A tyrosine with a histidine beside it, both on one helix, marks this site on a DUF3795 domain-containing protein. Around the pair lie loops and a stretch rich in arginine and lysine. The binder is a helical minibinder of 69 residues.

Target sequence: MNNICIAPCGVICDICLGYQREKNKCVGCLSTGNKPYHCTVCSIKSCAEKKGNEELLCYDCNKFPCRRIKNLDKRYTLKYGESPIQNLNKIKEIGLQHFIEIEKKKWRCNKCGQLFCVHRELCLNCGNKNEHFPKIIN

Starting binder: NIVLEIIKSLFPMLQKLIDEEEKDDKKEAEKLAKIIRRLLEENDNPELEQIKEDFEEYVELYGDEFINN

Computed backbone of the complex, before any changes:
Amino acid sequence: MNNICIAPCGVICDICLGYQREKNKCVGCLSTGNKPYHCTVCSIKSCAEKKGNEELLCYDCNKFPCRRIKNLDKRYTLKYGESPIQNLNKIKEIGLQHFIEIEKKKWRCNKCGQLFCVHRELCLNCGNKNEHFPKIIN
Amino acid sequence: NIVLEIIKSLFPMLQKLIDEEEKDDKKEAEKLAKIIRRLLEENDNPELEQIKEDFEEYVELYGDEFINN
């Protein structure tokens, strides 16, 4: 299994702050183990439309993209320049394996070789600037 | 710990408001987040440290600017 984890909502765990940090480390959205409290009660992962199948990606839902996913996508796009909806659509188009290969290259820090964190302006490992972090433009 | 149980009840309510946000829900989410933050700040209890860290991370990552200040 590849080392990239994707949440049902389209968030990439491998670039998530909780996944990358050492203290209170998240084990990944669909893995058993430690997670921040809000991830243990996530309304998207435990959505009733999944009927207990928490691994079901939201693009397989008849209501996709629902209000919850649209709200998540809006927040991620504005704050981090990353779109969970586009991630899910890309996975549907080219498959998970090719998506993972593309995203590993996109998010690789060109100074240290680790992955950038989507939630931070600087690489957590080496401090190099995250070129994907939104620039404030008016 | 009664404060911890109160926060565990309120935290998912905040998440639902943010996840299903409609036009006027932003102010309600702000109010609820401030209530949770006040409970965490007013209770200097080691049992609350982890959920306090989780809460502040959640509002940073998913909240609007008014929640994060």
């Amino acid at each position: 299994m590849n080392n990239i984890c994707i949440a049902p909502c389209g968030v990439i765990c491998d670039i998530c702050l909780g996944y990358q940090r050492e203290k209170n480390k998240c084990v990944g959205c669909l893995s058993t183990g430690n997670k921040p409290y809000h991830c243990t009660v996530c309304s998207i992962k435990s959505c009733a439309e999944k009927k207990g199948n928490e691994e079901l990606l939201c693009y397989d839902c008849n209501k996709f993209p629902c209000r919850r996913i649209k709200n998540l996508d809006k927040r991620y796009t504005l704050k981090y320049g990353e779109s969970p909806i586009q991630n899910l659509n890309k996975i549907k188009e080219i498959g998970l394996q090719h998506f993972i290969e593309i995203e590993k290259k996109k998010w690789r820090c060109n100074k240290c070789g680790q992955l950038f964190c989507v939630h931070r302006e600087l690489c957590l490992n080496c401090g190099n600037k995250n070129e994907h972090f939104p620039k404030i433009i008016n | 710990n009664i404060v911890l149980e109160i926060i565990k009840s309120l935290f998912p309510m905040l998440q639902k408001l943010i996840d299903e946000e409609e036009k006027d829900d932003k102010k309600e989410a702000e109010k609820l987040a401030k209530i949770i933050r006040r409970l965490l700040e007013e209770n200097d209890n080691p049992e609350l440290e982890q959920i306090k860290e989780d809460f502040e991370e959640y509002v940073e990552l998913y909240g609007d600017e008014f929640i994060n200040n």

None of this comes from experiment: the structures and the binding outcomes are all predictions. At the start, the binder's first and third helices both touch the target's Y37 and H38, while an acidic run from binder D19 to E22 faces target R67, R68 and R75. Each round makes replacements in the reference, meaning the best binder so far, and is judged against it.

In round 1, the D54L variant shows greatly reduced predicted binding. Binder D54, on the third helix, hydrogen-bonds to target N24 and the backbone of Y37 while resting against P36 and Y37. Leucine is of similar size but cannot make those side-chain bonds, which is the likely trouble. The variant finds no reliable placement on the target, so there are no new contacts to read.

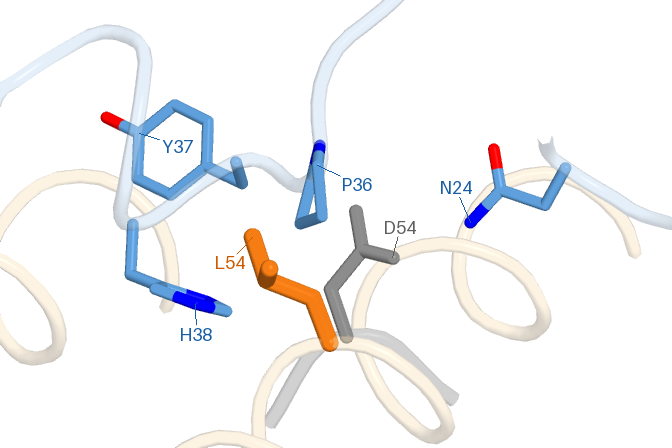
D54L laid onto the earlier pose near target N24, P36, Y37 and H38, with the old side chain gray, the new one orange and target residues blue. Each close-up shows one of several predicted models, with close polar atoms joined by dashes; some don't hold up in repeat predictions, and the text doesn't count them.

Round 2 tries E65D, and the computed affinity is on par with the reference. Neither acid at this third-helix position keeps a steady contact with the target, so shortening it has little to disturb.

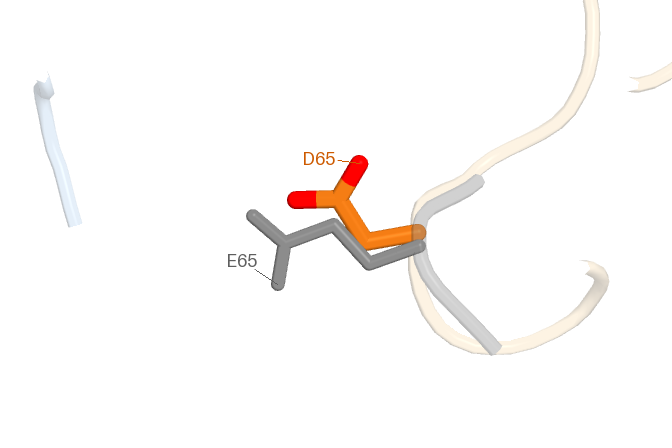
E65D, with no target residue close enough to be drawn.

With F11Y+I51L+E57L in round 3, predicted recognition of the target is poorer. Binder Y11 lies against target Y37 and H38 as the phenylalanine did, and L51 still touches Y37. Position 57 trades a salt bridge to target R21 for packing on L17 and P36, and binder D54 picks up R21. Meanwhile binder K8 loses its backbone hydrogen bond to Y37 and P12 slips off that ring. The first helix may be seated less well, but no single replacement can be blamed.

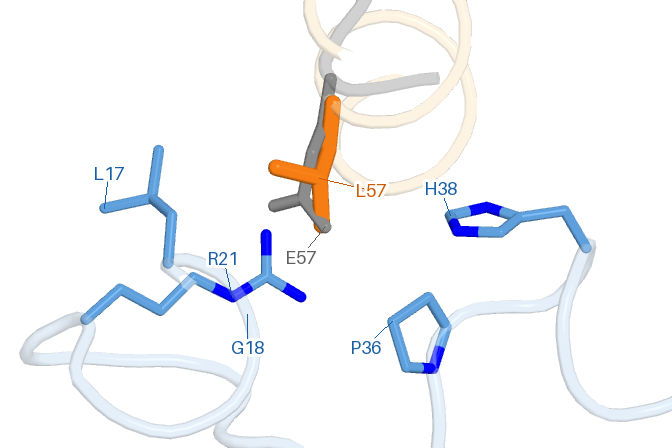
E57L among target L17, G18, R21, P36 and H38.

Round 4, E60D, matches the reference in the prediction. The shorter acid on the third helix still forms the salt bridge to target R120, and the backbone still bonds to K79. Either length evidently serves.

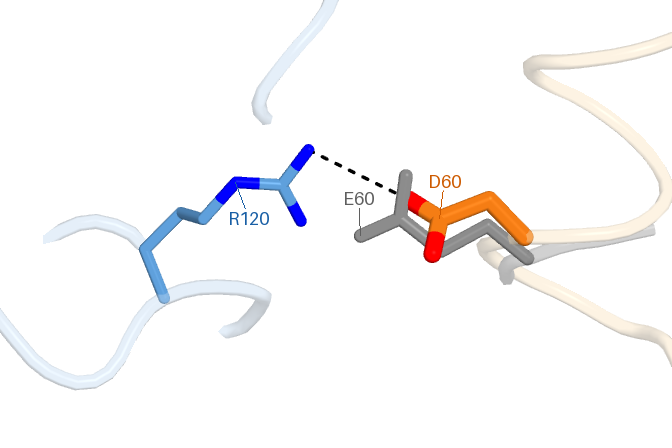
E60D beside target R120.

In round 5, P12K+E21G+Q50K is also predicted to perform on par with the reference. Binder Q50 simply leans on target N24, whereas the longer lysine hydrogen-bonds to N24, N34 and the backbone of K35. Against that, K12 only grazes target Y37 and V41, where the proline packed, and G21 in the binder's loop gives up a salt bridge to R75, which binder D19 takes over. Gains and losses may cancel, and the starting design remains the reference.

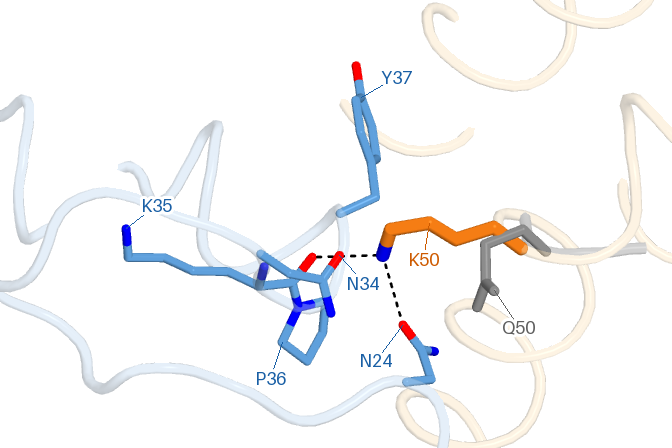
Q50K near target N24, N34, K35, P36 and Y37.

Round 6 brings Q50K+E57L+L61I, which shows improved predicted binding. All three lie on the third helix. Binder K50 again bonds to target N24, N34 and K35. L57 covers target L17, G18, P36 and H38, a largely nonpolar patch that plausibly suits leucine better than glutamate, while binder D54 inherits the R21 salt bridge. I61 keeps the old contact with target H119, adds Y76, and makes backbone bonds to K79 and Y80. Q50K and E57L have each appeared in a set that brought no gain, so the credit stays with the combination. It becomes the reference.

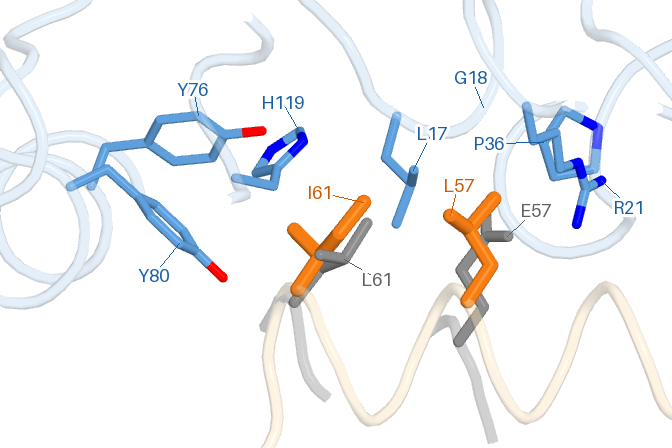
L61I and E57L with target L17, G18, R21, P36, Y76, Y80 and H119.

For P12K+K16H+E22D in round 7, the computed affinity is level with the reference. On the first helix, position 12 shifts its contact from target Y37 to V41, and position 16 has no steady partner before or after. In the loop, the shorter D22 loses the salt bridge to target R67, apparently at little net cost.

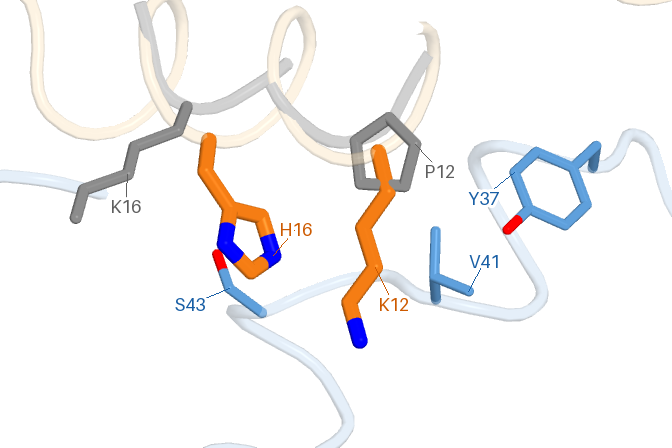
P12K and K16H near target Y37, V41 and S43.

With F11Y+P12K+K16H in round 8, predicted recognition improves. Binder Y11 keeps the ring packing on target Y37 and H38 and now also hydrogen-bonds to H38. K12 lies against both Y37 and V41, while H16 has no steady contact. Comparison with round 7 points toward the tyrosine, but this variant also retains E22, and F11Y was part of the poorer set in round 3, so the inference is tentative. All three replacements are carried forward.

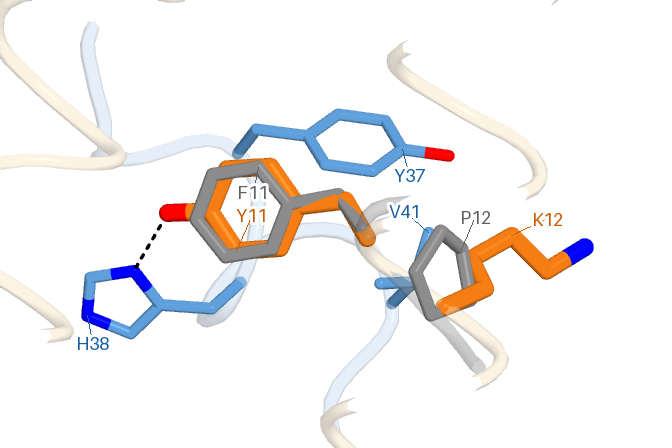
F11Y and P12K against target Y37, H38 and V41.

Round 9, F66I, is computed to match the reference. Neither side chain at this position near the binder's end holds a steady target contact. Packing of binder E20 on target R68 and of I61 on Y76 lapses without a clear penalty.

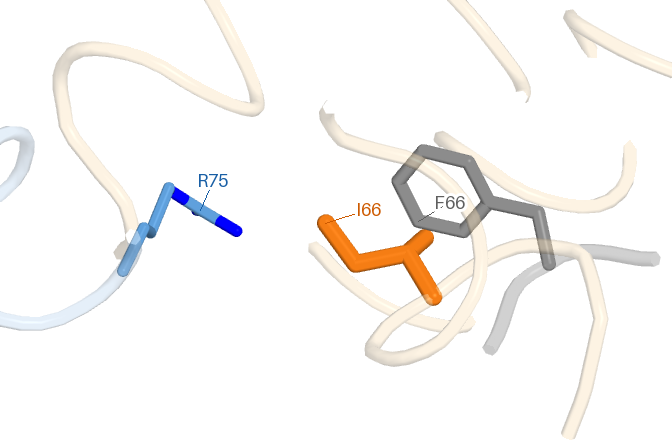
F66I with target R75 nearby.

In round 10, E20L is predicted to perform about as well as the reference. Binder E20, at the end of the first helix, forms salt bridges to target R67 and R68, and leucine keeps no steady contact at all. Along the helix, binder L14 and Q15 gain contact with target Y37 as Y11 loses H38. The bridges seem dispensable, perhaps because exposed charges are nearly as well served by water.

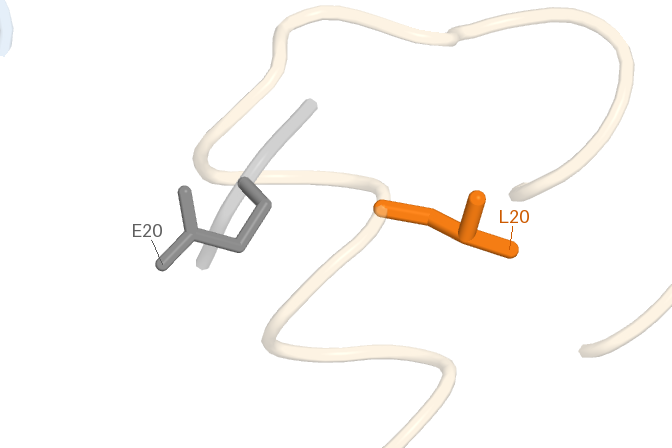
E20L with the old binder laid onto the new pose, and no target residue close enough to be drawn.

Round 11 tests K8R+Y11N+E22K, which shows sharply reduced predicted binding. Binder R8 only brushes target Y37, where the lysine packed. N11 still touches Y37 but loses both the packing and the hydrogen bond to H38. K22 forfeits the R67 salt bridge and puts a positive charge near a basic surface. Loosening the hold on Y37 and H38 is a plausible cause, though the three effects cannot be separated.

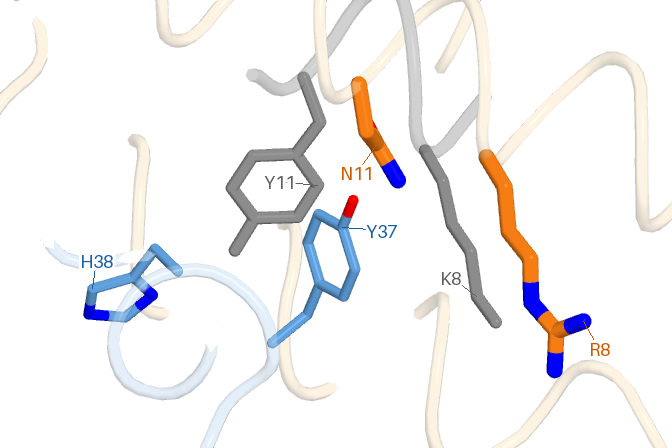
Y11N and K8R beside target Y37 and H38.

For K8F+E60M+I61L in round 12, the computed affinity falls far below the reference. Binder F8 still packs on target Y37. M60 touches target L17 and R120 but cannot form the salt bridge that both acids made. L61 retains H119 while losing Y76 and the backbone bonds to K79 and Y80. The damage probably lies at this end of the third helix, though K8F is not cleared.

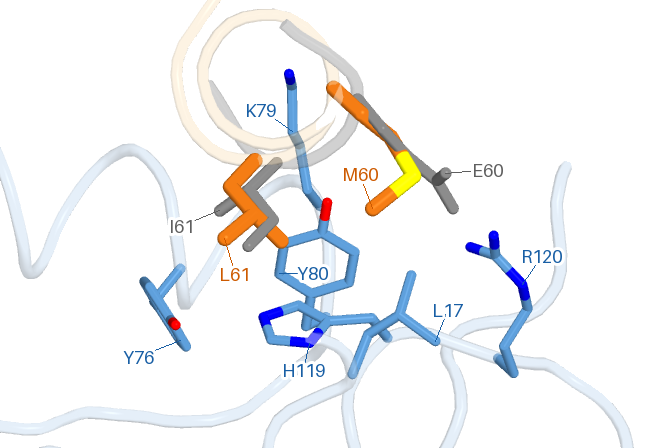
E60M and I61L among target L17, Y76, K79, Y80, H119 and R120.

With E21S+E22Q+D54G in round 13, predicted recognition is much poorer. The neutral loop residues lose their salt bridges to target R75 and R67. Glycine at 54 abandons the bonds to target R21, N24 and the Y37 backbone, along with the packing on P36, and may also weaken the helix. Since both loop bridges have been lost before without a net decline, and D54L alone was so costly, D54G is the leading suspect.

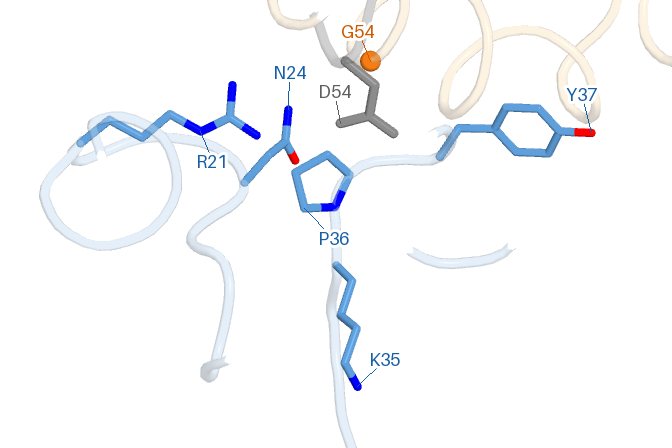
D54G near target R21, N24, K35, P36 and Y37.

Round 14, K8L+K50N+D54R, falls far short of the reference in the prediction. The variant has no dependable pose, so only the old contacts can guide us: binder K8 on target Y37, K50 bonded to the K35 backbone, and the whole D54 network. An arginine at 54 would bring bulk and like charge toward target R21. That fits the other replacements of D54, although the accompanying changes could contribute.

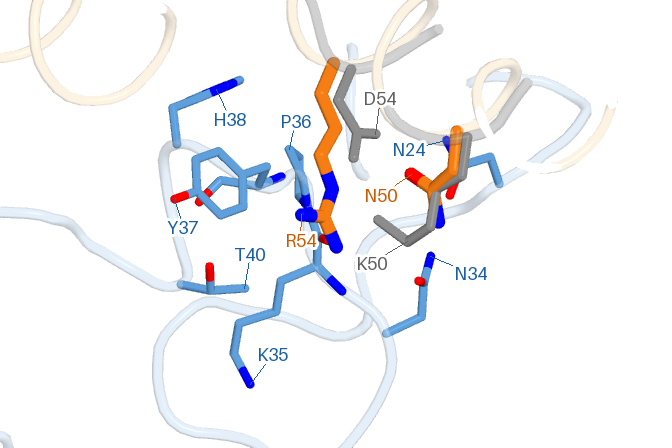
D54R and K50N laid onto the earlier pose, near target N24, N34, K35, P36, Y37, H38 and T40.

In round 15, E21K is predicted to perform on par with the reference. Reversing this loop charge removes the salt bridge to target R75, but K21 bonds to N71 through its backbone, and binder E65 takes up R75. As in round 5, another acid steps in, which may explain the tolerance.

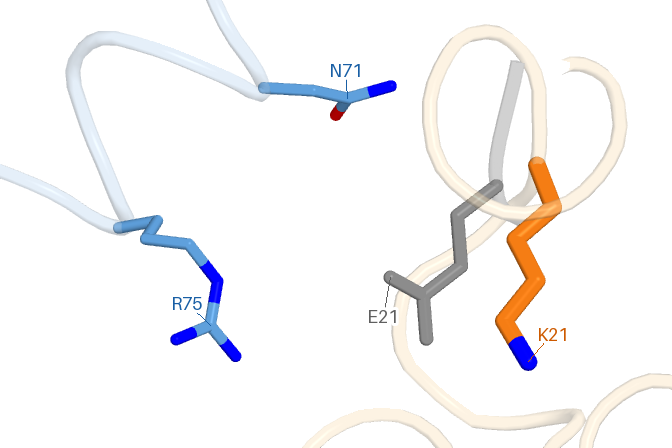
E21K beside target N71 and R75.

Round 16 introduces Q15V, which shows improved predicted binding. Binder Q15, on the first helix, packs on target H38 and hydrogen-bonds to its backbone. Valine gives up that bond and packs on both H38 and V41. Nearby, binder H16 gains a hydrogen bond to the backbone of target V41, and D19 gains one to that of S43. The compact nonpolar side chain seems to let the helix settle more snugly. Here a single replacement earns the credit, and the variant becomes the reference.

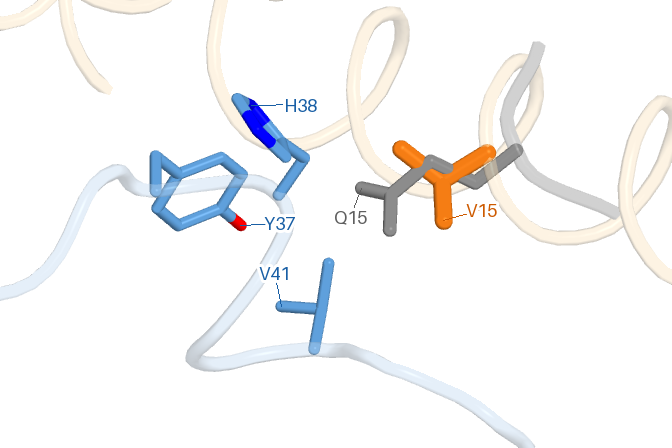
Q15V against target Y37, H38 and V41.

For E21I+L57S+I61M in round 17, the computed affinity declines steeply. The binder adopts a different pose. S57 leaves the nonpolar patch and hydrogen-bonds to target R21 and N24. M61 exchanges target H119 and the Y80 backbone bond for L17, and I21 loses its bonds to N71 and R75. Position 21 has tolerated very different residues, so the third-helix replacements are the likelier cause.

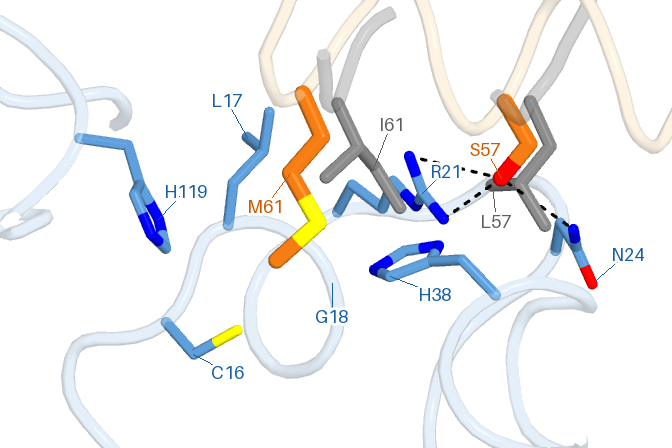
I61M and L57S, with the old binder laid onto the new pose, near target L17, G18, R21, N24, H38 and H119.

With D19S+K50R+L57R in round 18, predicted recognition is poorer. Binder S19 keeps hydrogen bonds to target S43 and N71 but loses the S43 backbone bond and the packing on S43 and R68. R50 preserves most of what the lysine did. R57 retains only target L17 from the leucine's patch and brings its charge close to R120. Repulsion and lost packing probably both count, though neither is tested alone.

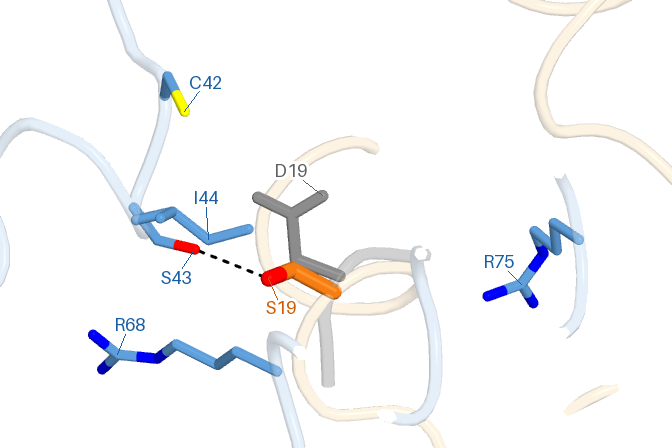
D19S near target C42, S43, I44, R68 and R75.

The best design overall is the one from round 16. It carries F11Y+P12K+Q15V+K16H+Q50K+E57L+L61I, has a confidently modelled interface, and is predicted to bind far better than the start.

Final binder: NIVLEIIKSLYKMLVHLIDEEEKDDKKEAEKLAKIIRRLLEENDNPELEKIKEDFELYVEIYGDEFINN

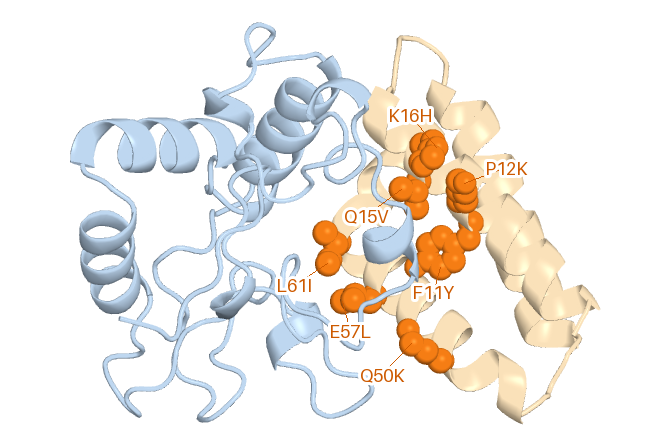
The final complex, with the target pale blue, the binder pale orange and the side chains that differ from the start as orange spheres.

What the predictions favor is a binder that holds the target's Y37 and H38 between two helices. On the third helix, keep aspartate at 54 to bond with target R21, N24 and the Y37 backbone; every variant that replaces it fares much worse. Beside it, the favored combination has lysine at 50 reaching target N34 and K35, leucine at 57 over L17, G18, P36 and H38, an acid of either length at 60 for R120, and isoleucine at 61 against H119. On the first helix, the predictions favor an aromatic ring at 11, with tyrosine able to bond to target H38, and a small nonpolar valine at 15 against H38 and V41. Lysine at 8 and aspartate at 19 are worth keeping, though neither is tested alone. Binder positions 20, 21 and 66 tolerate the single changes tried, as does 65, so not every salt bridge is essential. The changes to avoid are any loss of D54 and, on the less direct evidence of combined replacements, a small polar residue at 11, serine or arginine at 57, and removing the acid at 60 or the isoleucine at 61.